Designing a nanobody against a streptococcal acetyltransferase

The target is [ribosomal protein bS18]-alanine N-acetyltransferase from Streptococcus, and the sequence used here may be just one domain of it. The site spans several strands, nearby helices and loops, and the amino terminus.

Target sequence: MSPLTSQEVYSFLSQVYPSGSPWTEAMIARDLEREDTHFWTVYQGAVLAALCVVQDLAGEQEILQLGVLPAYRGQGLARDLLLSLPGGEPYFLEVRESNQAARRLYESIGFVELGRRPNYYQNPKEDAVLMKGDLHGREDHSGL

Starting nanobody, 112 residues: EVQLVESGGGLVQAGGSLRLSCVASGIIDSSTPLAWYRQPPGNERDWVATITKTKTYYADSVKGRFTVSRDNAKNTLYLQMNSLEPEDTATYYCWDTNNNIWGQGTLVTVSS

Computed backbone of the complex, before any changes:
Amino acid sequence: MSPLTSQEVYSFLSQVYPSGSPWTEAMIARDLEREDTHFWTVYQGAVLAALCVVQDLAGEQEILQLGVLPAYRGQGLARDLLLSLPGGEPYFLEVRESNQAARRLYESIGFVELGRRPNYYQNPKEDAVLMKGDLHGREDHSGL
Amino acid sequence: EVQLVESGGGLVQAGGSLRLSCVASGIIDSSTPLAWYRQPPGNERDWVATITKTKTYYADSVKGRFTVSRDNAKNTLYLQMNSLEPEDTATYYCWDTNNNIWGQGTLVTVSS
């Protein structure tokens, strides 16, 4: 099996984001080498169909990217990928307030809202919803 | 292409120890996350432990009793299981999460 390459990730993000990849190929190459940053993948055959980028700093895990290629959407791949991540430590993320599909997905696997950051996103300007979740946990549905 | 083969399962009394091995048939990149899951009889497959390049993660039910490790030179993932309890009875699977490759499993039976 070949290691994931920066070119492969860049191509993936360019297809997922309408305005093109939010990260340059050089930024991705640097992140692939970081010990605290992990690229979790779902392949369909030889095609990288879904990607989750997680940064684990001091026992807190931040989801930096989660995406599914357009042709593979609607098949539960994002949910499957999230459920494949390790448990035992909390995950954190930001999501656009208007992104109801992503928020419902995170809520369905136990993420809860912690708060909001006004005008966090641009083009268009929009609040972020901050969320926290524990994966593979059983007892903590309160989320705090 | 790559195959994962678990071994080391068997019958053990409560309080005992076992060490499971998972050998990859091909070279797995040392940064590839590898995981242990288990399926108790009649139940769903549960996450047990994950090892990344720099860190190990454990389910609460096994923390302090189980240790995951890897030997990249041998393409082998290990699960050291101590202080075994009857509820640890399950088929244990190793998993290459990024490539979605599962082993065939090794049965662990813990008797009281």

All structures and binding effects here are computed, and would need experiments to confirm them. Residues are numbered sequentially along each chain, not by an antibody scheme. Substitutions are always in the nanobody, whose binding loops are CDR1, CDR2 and CDR3. Each mutant is built on and compared with the reference, the best design so far.

1. Lys55 in CDR2 forms salt bridges with the target's Asp56 and Glu89. Does the Lys55Asn mutant gain or lose affinity? It is predicted to lose a great deal, and no reliable binding pose emerges. Asparagine is shorter than lysine and uncharged, so it probably cannot hold on to these acidic partners.

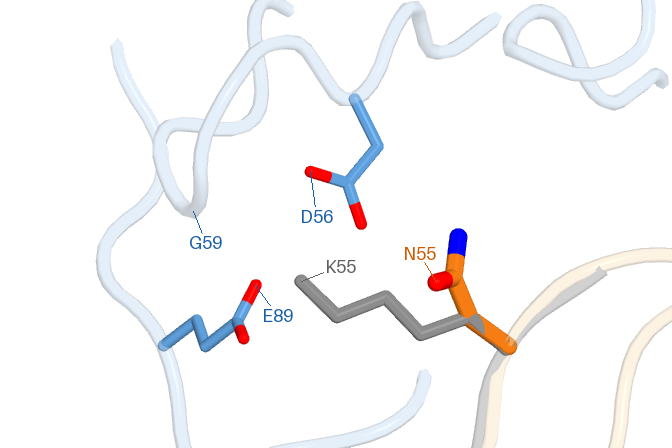
Lys55Asn, overlaid on the reference pose near target Asp56, Gly59 and Glu89, with the old side chain gray, the new one orange and target residues blue. In every panel, a dashed line is a polar contact in that particular model; the description keeps to bonds found in a majority of the models.

2. Thr50 in CDR2 rests against the target's Pro86. Does Thr50Tyr favour binding or disfavour it? The prediction is that it strongly disfavours it. The nanobody cannot be placed with confidence, perhaps because a large ring is a poor stand-in for a compact polar side chain here.

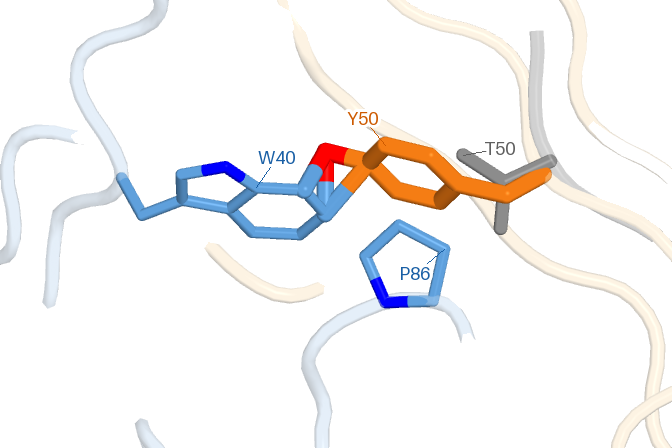
Thr50Tyr beside target Trp40 and Pro86.

3. Tyr57 in CDR2 hydrogen-bonds to the target's Asp56 and Gln61 and lies against Gln61, Pro86 and Glu89. How should Tyr57Trp rank against the reference? Above it in predicted binding, so this mutant becomes the reference. Tryptophan gives up the old hydrogen bonds, makes one to target Glu89, and touches His38 and Trp40 as well as Pro86 and Glu89. The nanobody's Thr50 now reaches target Trp40 too. The broader ring probably covers this aromatic and proline surface better.

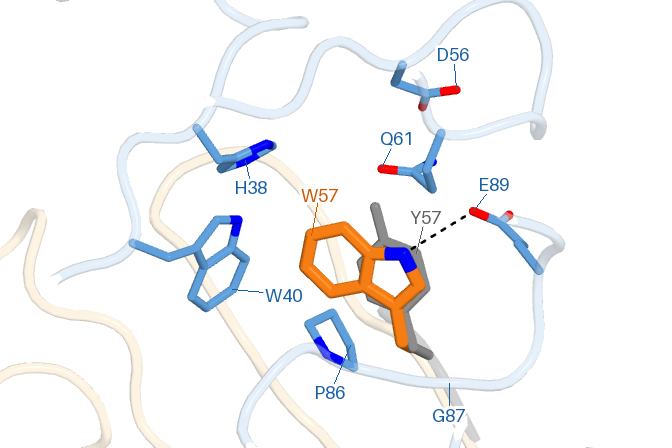
Tyr57Trp among target His38, Trp40, Asp56, Gln61, Pro86 and Glu89.

4. The nanobody's Thr50 now sits against target Trp40 and Pro86. Is Thr50Met expected to keep, gain or lose binding? It is likely to lose much of it, with no dependable pose. Although methionine often suits such nonpolar neighbours, its extra length or its lack of a hydroxyl may count against it.

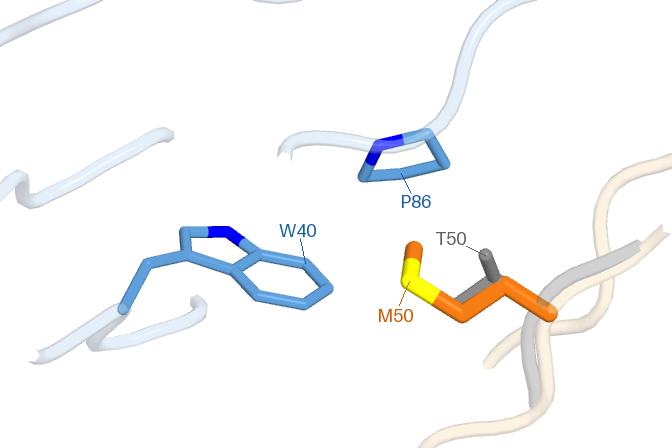
Thr50Met, overlaid on the reference pose beside target Trp40 and Pro86.

5. Asp29 in CDR1 leans on the target's Pro3. Does Asp29Ser gain or lose affinity? Neither: computed affinity is about the same, and the reference stays. Serine only grazes target Met1 and Pro3, which suggests that the aspartate's charge and packing contribute little.

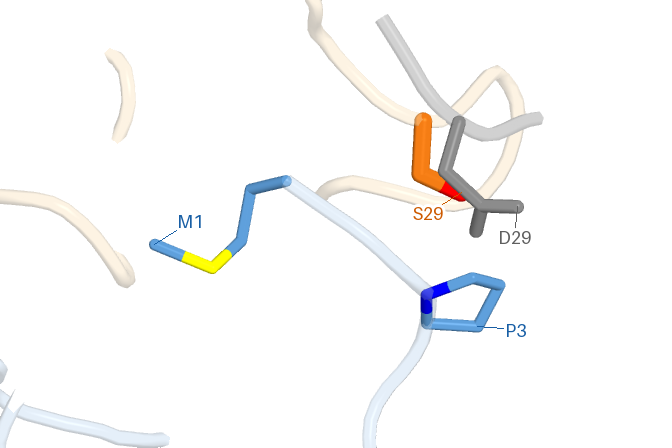
Asp29Ser near target Met1 and Pro3.

6. The nanobody's Lys55 still pairs with target Asp56 and Glu89. Is Lys55Tyr favourable or unfavourable for binding? Very unfavourable, as modelled, and the complex has no convincing arrangement. Tyrosine, like asparagine, can form hydrogen bonds but has no positive charge, so the missing salt bridges are a plausible common cause.

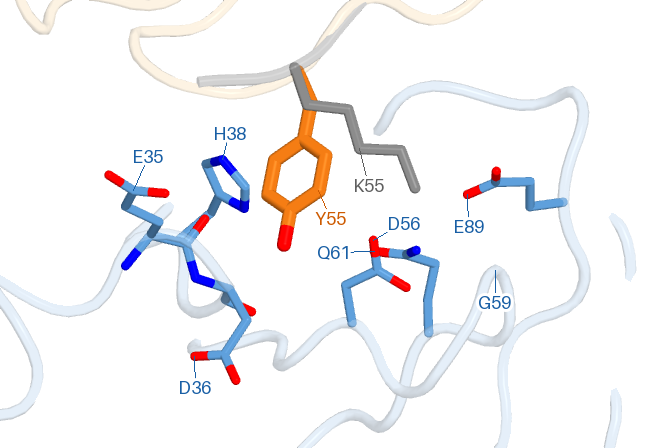
Lys55Tyr, overlaid on the reference pose near target His38, Asp56, Gln61 and Glu89.

7. In the nanobody, Thr50 touches target Trp40 and Pro86, while in CDR3 Trp95 rests on target Ser84 and Asn98 packs against and hydrogen-bonds to target Thr41. Where does a mutant combining Thr50Met, Trp95Leu and Asn98Trp rank? Far below the reference in predicted binding, with no trustworthy pose. Thr50Met is damaging alone and could account for this, so the other two substitutions cannot be judged.

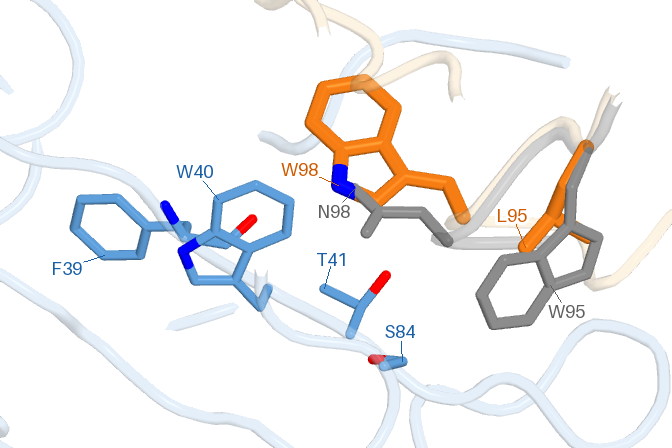
Asn98Trp and Trp95Leu, overlaid on the reference pose near target Phe39, Trp40, Thr41 and Ser84.

8. In CDR1, Asp29 contacts the target's Pro3 and Ser31 just brushes it. Thr52 in CDR2 hydrogen-bonds to target His38 and lies against His38 and Trp40. Should we expect Asp29His, Ser31Tyr and Thr52Ile together to keep, gain or lose binding? They are expected to keep it about level, and are not carried forward. The new His29 and Tyr31 both rest on target Pro3, Tyr31 bonds to the backbone of target Leu4, and Ile52 retains only the packing against target His38. Elsewhere, the nanobody's Lys53 gains contacts with target Arg34, Glu35 and Thr37, while its Thr54 loses contacts with target Glu35 and its Trp57 leaves target Trp40. The gains and losses may simply cancel.

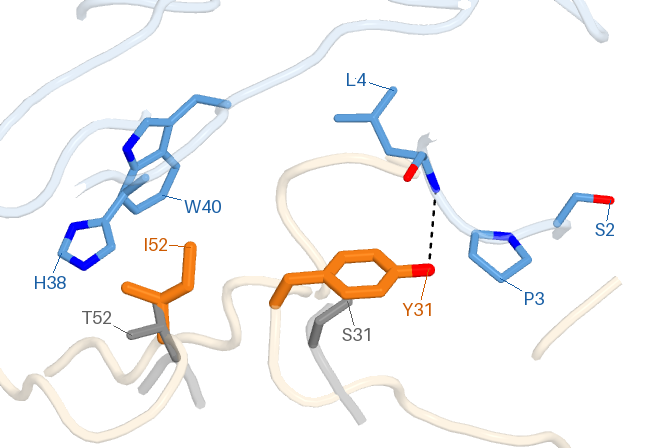
Thr52Ile and Ser31Tyr with target Pro3, Leu4, His38 and Trp40.

9. Pro33 in CDR1 lies against the target's Trp40. Does affinity rise or fall with Pro33Ile? Predicted affinity falls sharply, and the pose becomes uncertain. Proline both stiffens a loop and fits well against aromatic rings, and isoleucine may fail in either role.

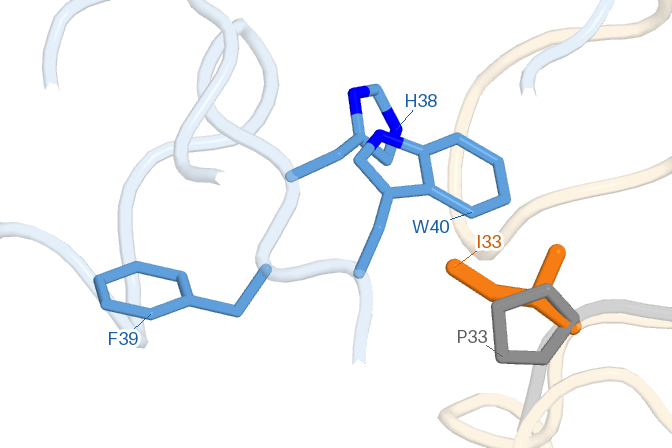
Pro33Ile, overlaid on the reference pose beside target His38, Phe39 and Trp40.

10. Thr50Val puts a side chain of nearly the same shape in place of the threonine that meets target Trp40 and Pro86. Does it favour binding or disfavour it? It is computed to disfavour it heavily, leaving no reliable pose. Valine trades a hydroxyl for a methyl, so bulk alone cannot explain the results at this position. Tyrosine, methionine and valine all remove a hydroxyl close to the backbone. That group may matter, although the contacts with the target do not show why.

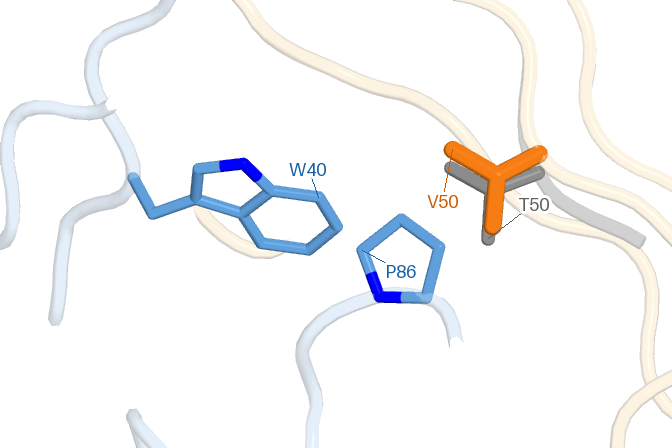
Thr50Val beside target Trp40 and Pro86.

11. Thr54 in CDR2 rests on the target's Glu35 and hydrogen-bonds to that residue's backbone and to target His38. How does Thr54Ile rank against the reference? Far below it in modelled binding. Isoleucine still touches target Glu35, but the hydrogen bonds vanish and the nanobody shifts on the target. The hydroxyl probably helps anchor this particular arrangement.

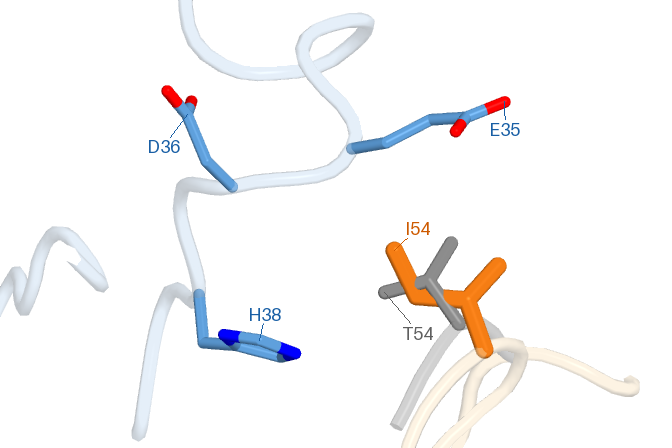
Thr54Ile near target Glu35, Asp36 and His38.

12. The nanobody's Thr52 hydrogen-bonds to target His38 and contacts both His38 and Trp40. Is Thr52Gln likely to keep, gain or lose binding? It is predicted to gain, and becomes the reference, with Tyr57Trp retained. Glutamine keeps only the packing against target His38, while the nanobody's Val2, Ile28 and Thr32 settle against target Met1. Its Thr54 loses its packing on target Glu35 and the bond to that backbone, and its Trp57 loses the bond to target Glu89. The local contacts do not explain the gain, which may come from a wider adjustment of the interface.

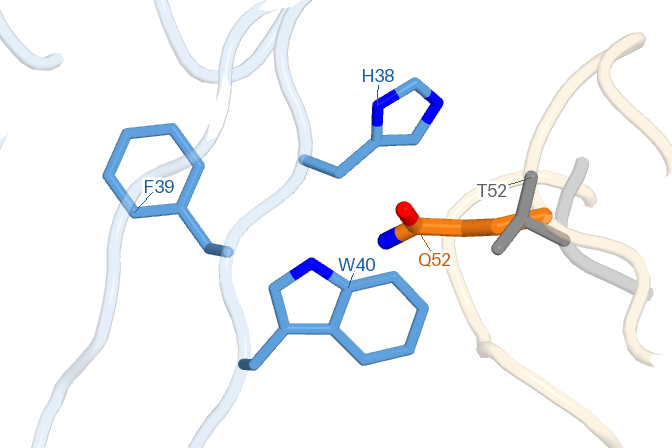
Thr52Gln beside target His38, Phe39 and Trp40.

13. In this reference, the nanobody's Thr54 hydrogen-bonds to target Glu35 through its own backbone and side chain, and no longer bonds to target His38. Does Thr54Ile gain or lose affinity now? Neither: predicted affinity is essentially unchanged, and threonine stays. Isoleucine again rests on target Glu35. With Gln52 in place, the loop seems to depend less on the hydroxyl, so the cost of a substitution can change with its neighbours.

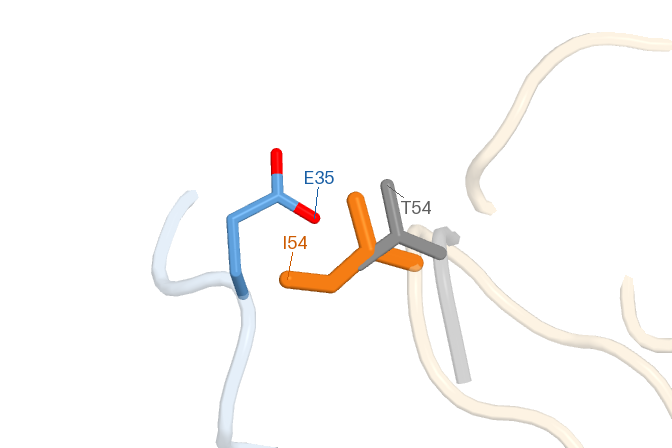
Thr54Ile beside target Glu35.

14. Lys53 in CDR2 hydrogen-bonds to the target backbone at Leu32, Arg34 and Thr37 and touches Glu35. The nanobody's Trp57 covers target His38, Trp40, Pro86 and Glu89, and Asn99 in CDR3 skims target Met1 and Tyr43. Do Lys53Glu, Trp57Ile and Asn99Phe together help or hinder binding? They are predicted to hinder it greatly, and no clear pose results. Glutamate cannot donate lysine's hydrogen bonds, and isoleucine offers less surface than tryptophan. Either could contribute, but no single substitution can be blamed.

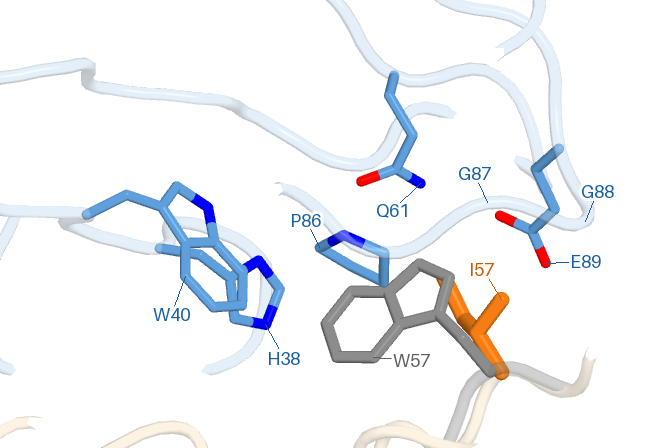
Trp57Ile, overlaid on the reference pose among target His38, Trp40, Pro86 and Glu89.

15. In CDR3, Thr97 hardly reaches target Trp40 and Thr41, Asn99 only brushes target Met1 and Tyr43, and Asn100 has no consistent partner. Where should a mutant with Thr97Ile, Asn99Arg and Asn100Leu rank? Above the reference in computed binding, so all three are carried forward. Ile97 fits against target Trp40 and Ser84, Arg99 against target Met1, and Leu100 against target Val42 and Asp80. The nanobody's Gln52 now touches target Trp40 and bonds to the Phe39 backbone, and its Trp95 bonds to target Ser84, while its Val2, Ile28 and Thr32 release target Met1. Larger or less polar side chains probably fill loosely packed space, though the credit belongs to the group.

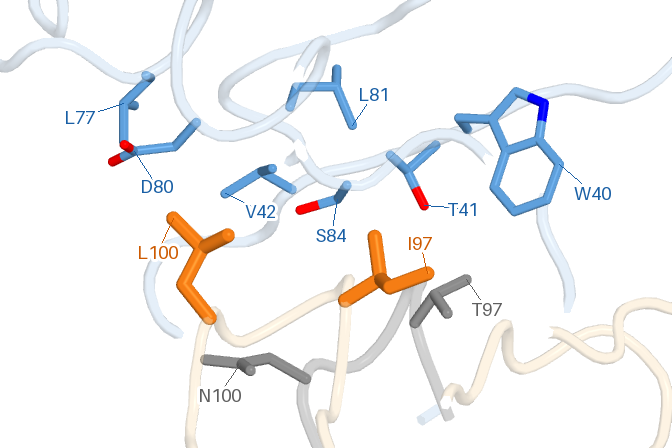
Thr97Ile and Asn100Leu among target Trp40, Val42, Asp80 and Ser84.

16. The nanobody's Asp29 now only grazes target Met1 and Pro3. Its Gln52 meets target His38, Trp40 and the Phe39 backbone, and its Trp57 covers target His38, Trp40 and Pro86. Would you expect Asp29Arg, Gln52Asp and Trp57Thr together to keep, gain or lose binding? A large loss is predicted, with no credible pose. Shortening both CDR2 side chains may strip away central packing, but the effects of the three substitutions cannot be separated.

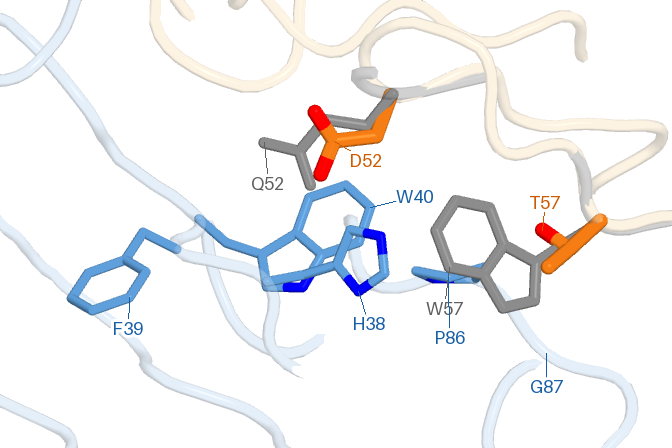
Trp57Thr and Gln52Asp, overlaid on the reference pose near target His38, Phe39, Trp40 and Pro86.

17. Asn98 in CDR3 hydrogen-bonds to target Thr41, rests on target Tyr43 and pairs with it backbone to backbone. Does Asn98Gly gain or lose affinity? It is predicted to lose affinity, and the reference stays. The backbone bond survives, but the side-chain contacts go. Farther away, the nanobody's Gln52 leaves target His38, and its Lys53 loses bonds to target Arg34 and Thr37. The asparagine may therefore steady the interface beyond its own loop.

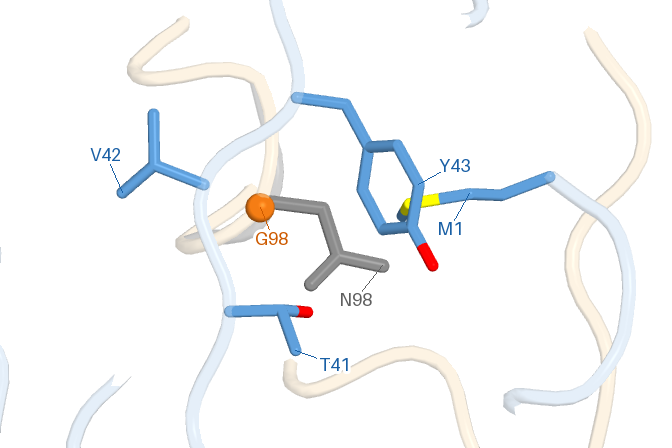
Asn98Gly near target Met1, Thr41, Val42 and Tyr43.

The best design overall carries Thr52Gln, Tyr57Trp, Thr97Ile, Asn99Arg and Asn100Leu, and its predicted binding is far better than that of the starting nanobody.

Final sequence: EVQLVESGGGLVQAGGSLRLSCVASGIIDSSTPLAWYRQPPGNERDWVATIQKTKTWYADSVKGRFTVSRDNAKNTLYLQMNSLEPEDTATYYCWDINRLIWGQGTLVTVSS

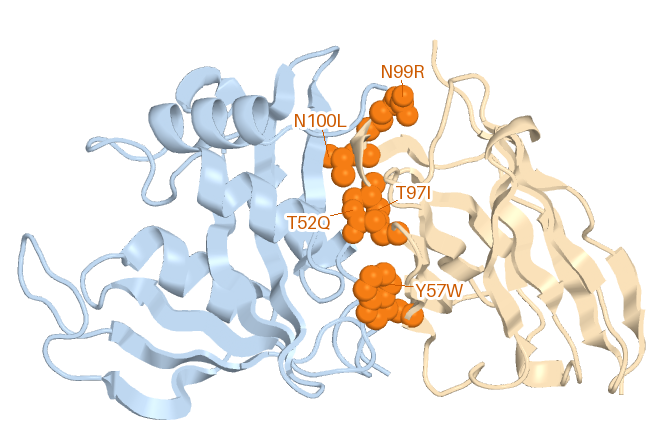
The final complex, with the target pale blue, the nanobody pale orange and side chains that differ from the start as orange spheres.

The predictions favour a binder that closely covers the target's His38, Trp40 and Pro86, using proline at nanobody position 33, threonine at 50, glutamine at 52 and tryptophan at 57. Polar contacts flank this patch: the binder's Lys55 offers a positive charge to target Asp56, and its Lys53 donates hydrogen bonds to the target backbone. Framework Trp47 and Tyr37 extend the contact to target His136, although neither they nor Lys53 are tested individually.

In CDR3, the predictions favour keeping Asn98 against target Thr41 and Tyr43, with Ile97, Arg99 and Leu100 as a set reaching target Trp40, Ser84, Met1, Val42 and Asp80. They argue against removing the charge at binder position 55, replacing Thr50 even with valine, exchanging Pro33 for isoleucine, or trimming Asn98 to glycine. Smaller residues at 57 also look risky, though they appear only in combinations. Binder position 29 seems tolerant, while position 54 accepts isoleucine only in the design that already has Gln52.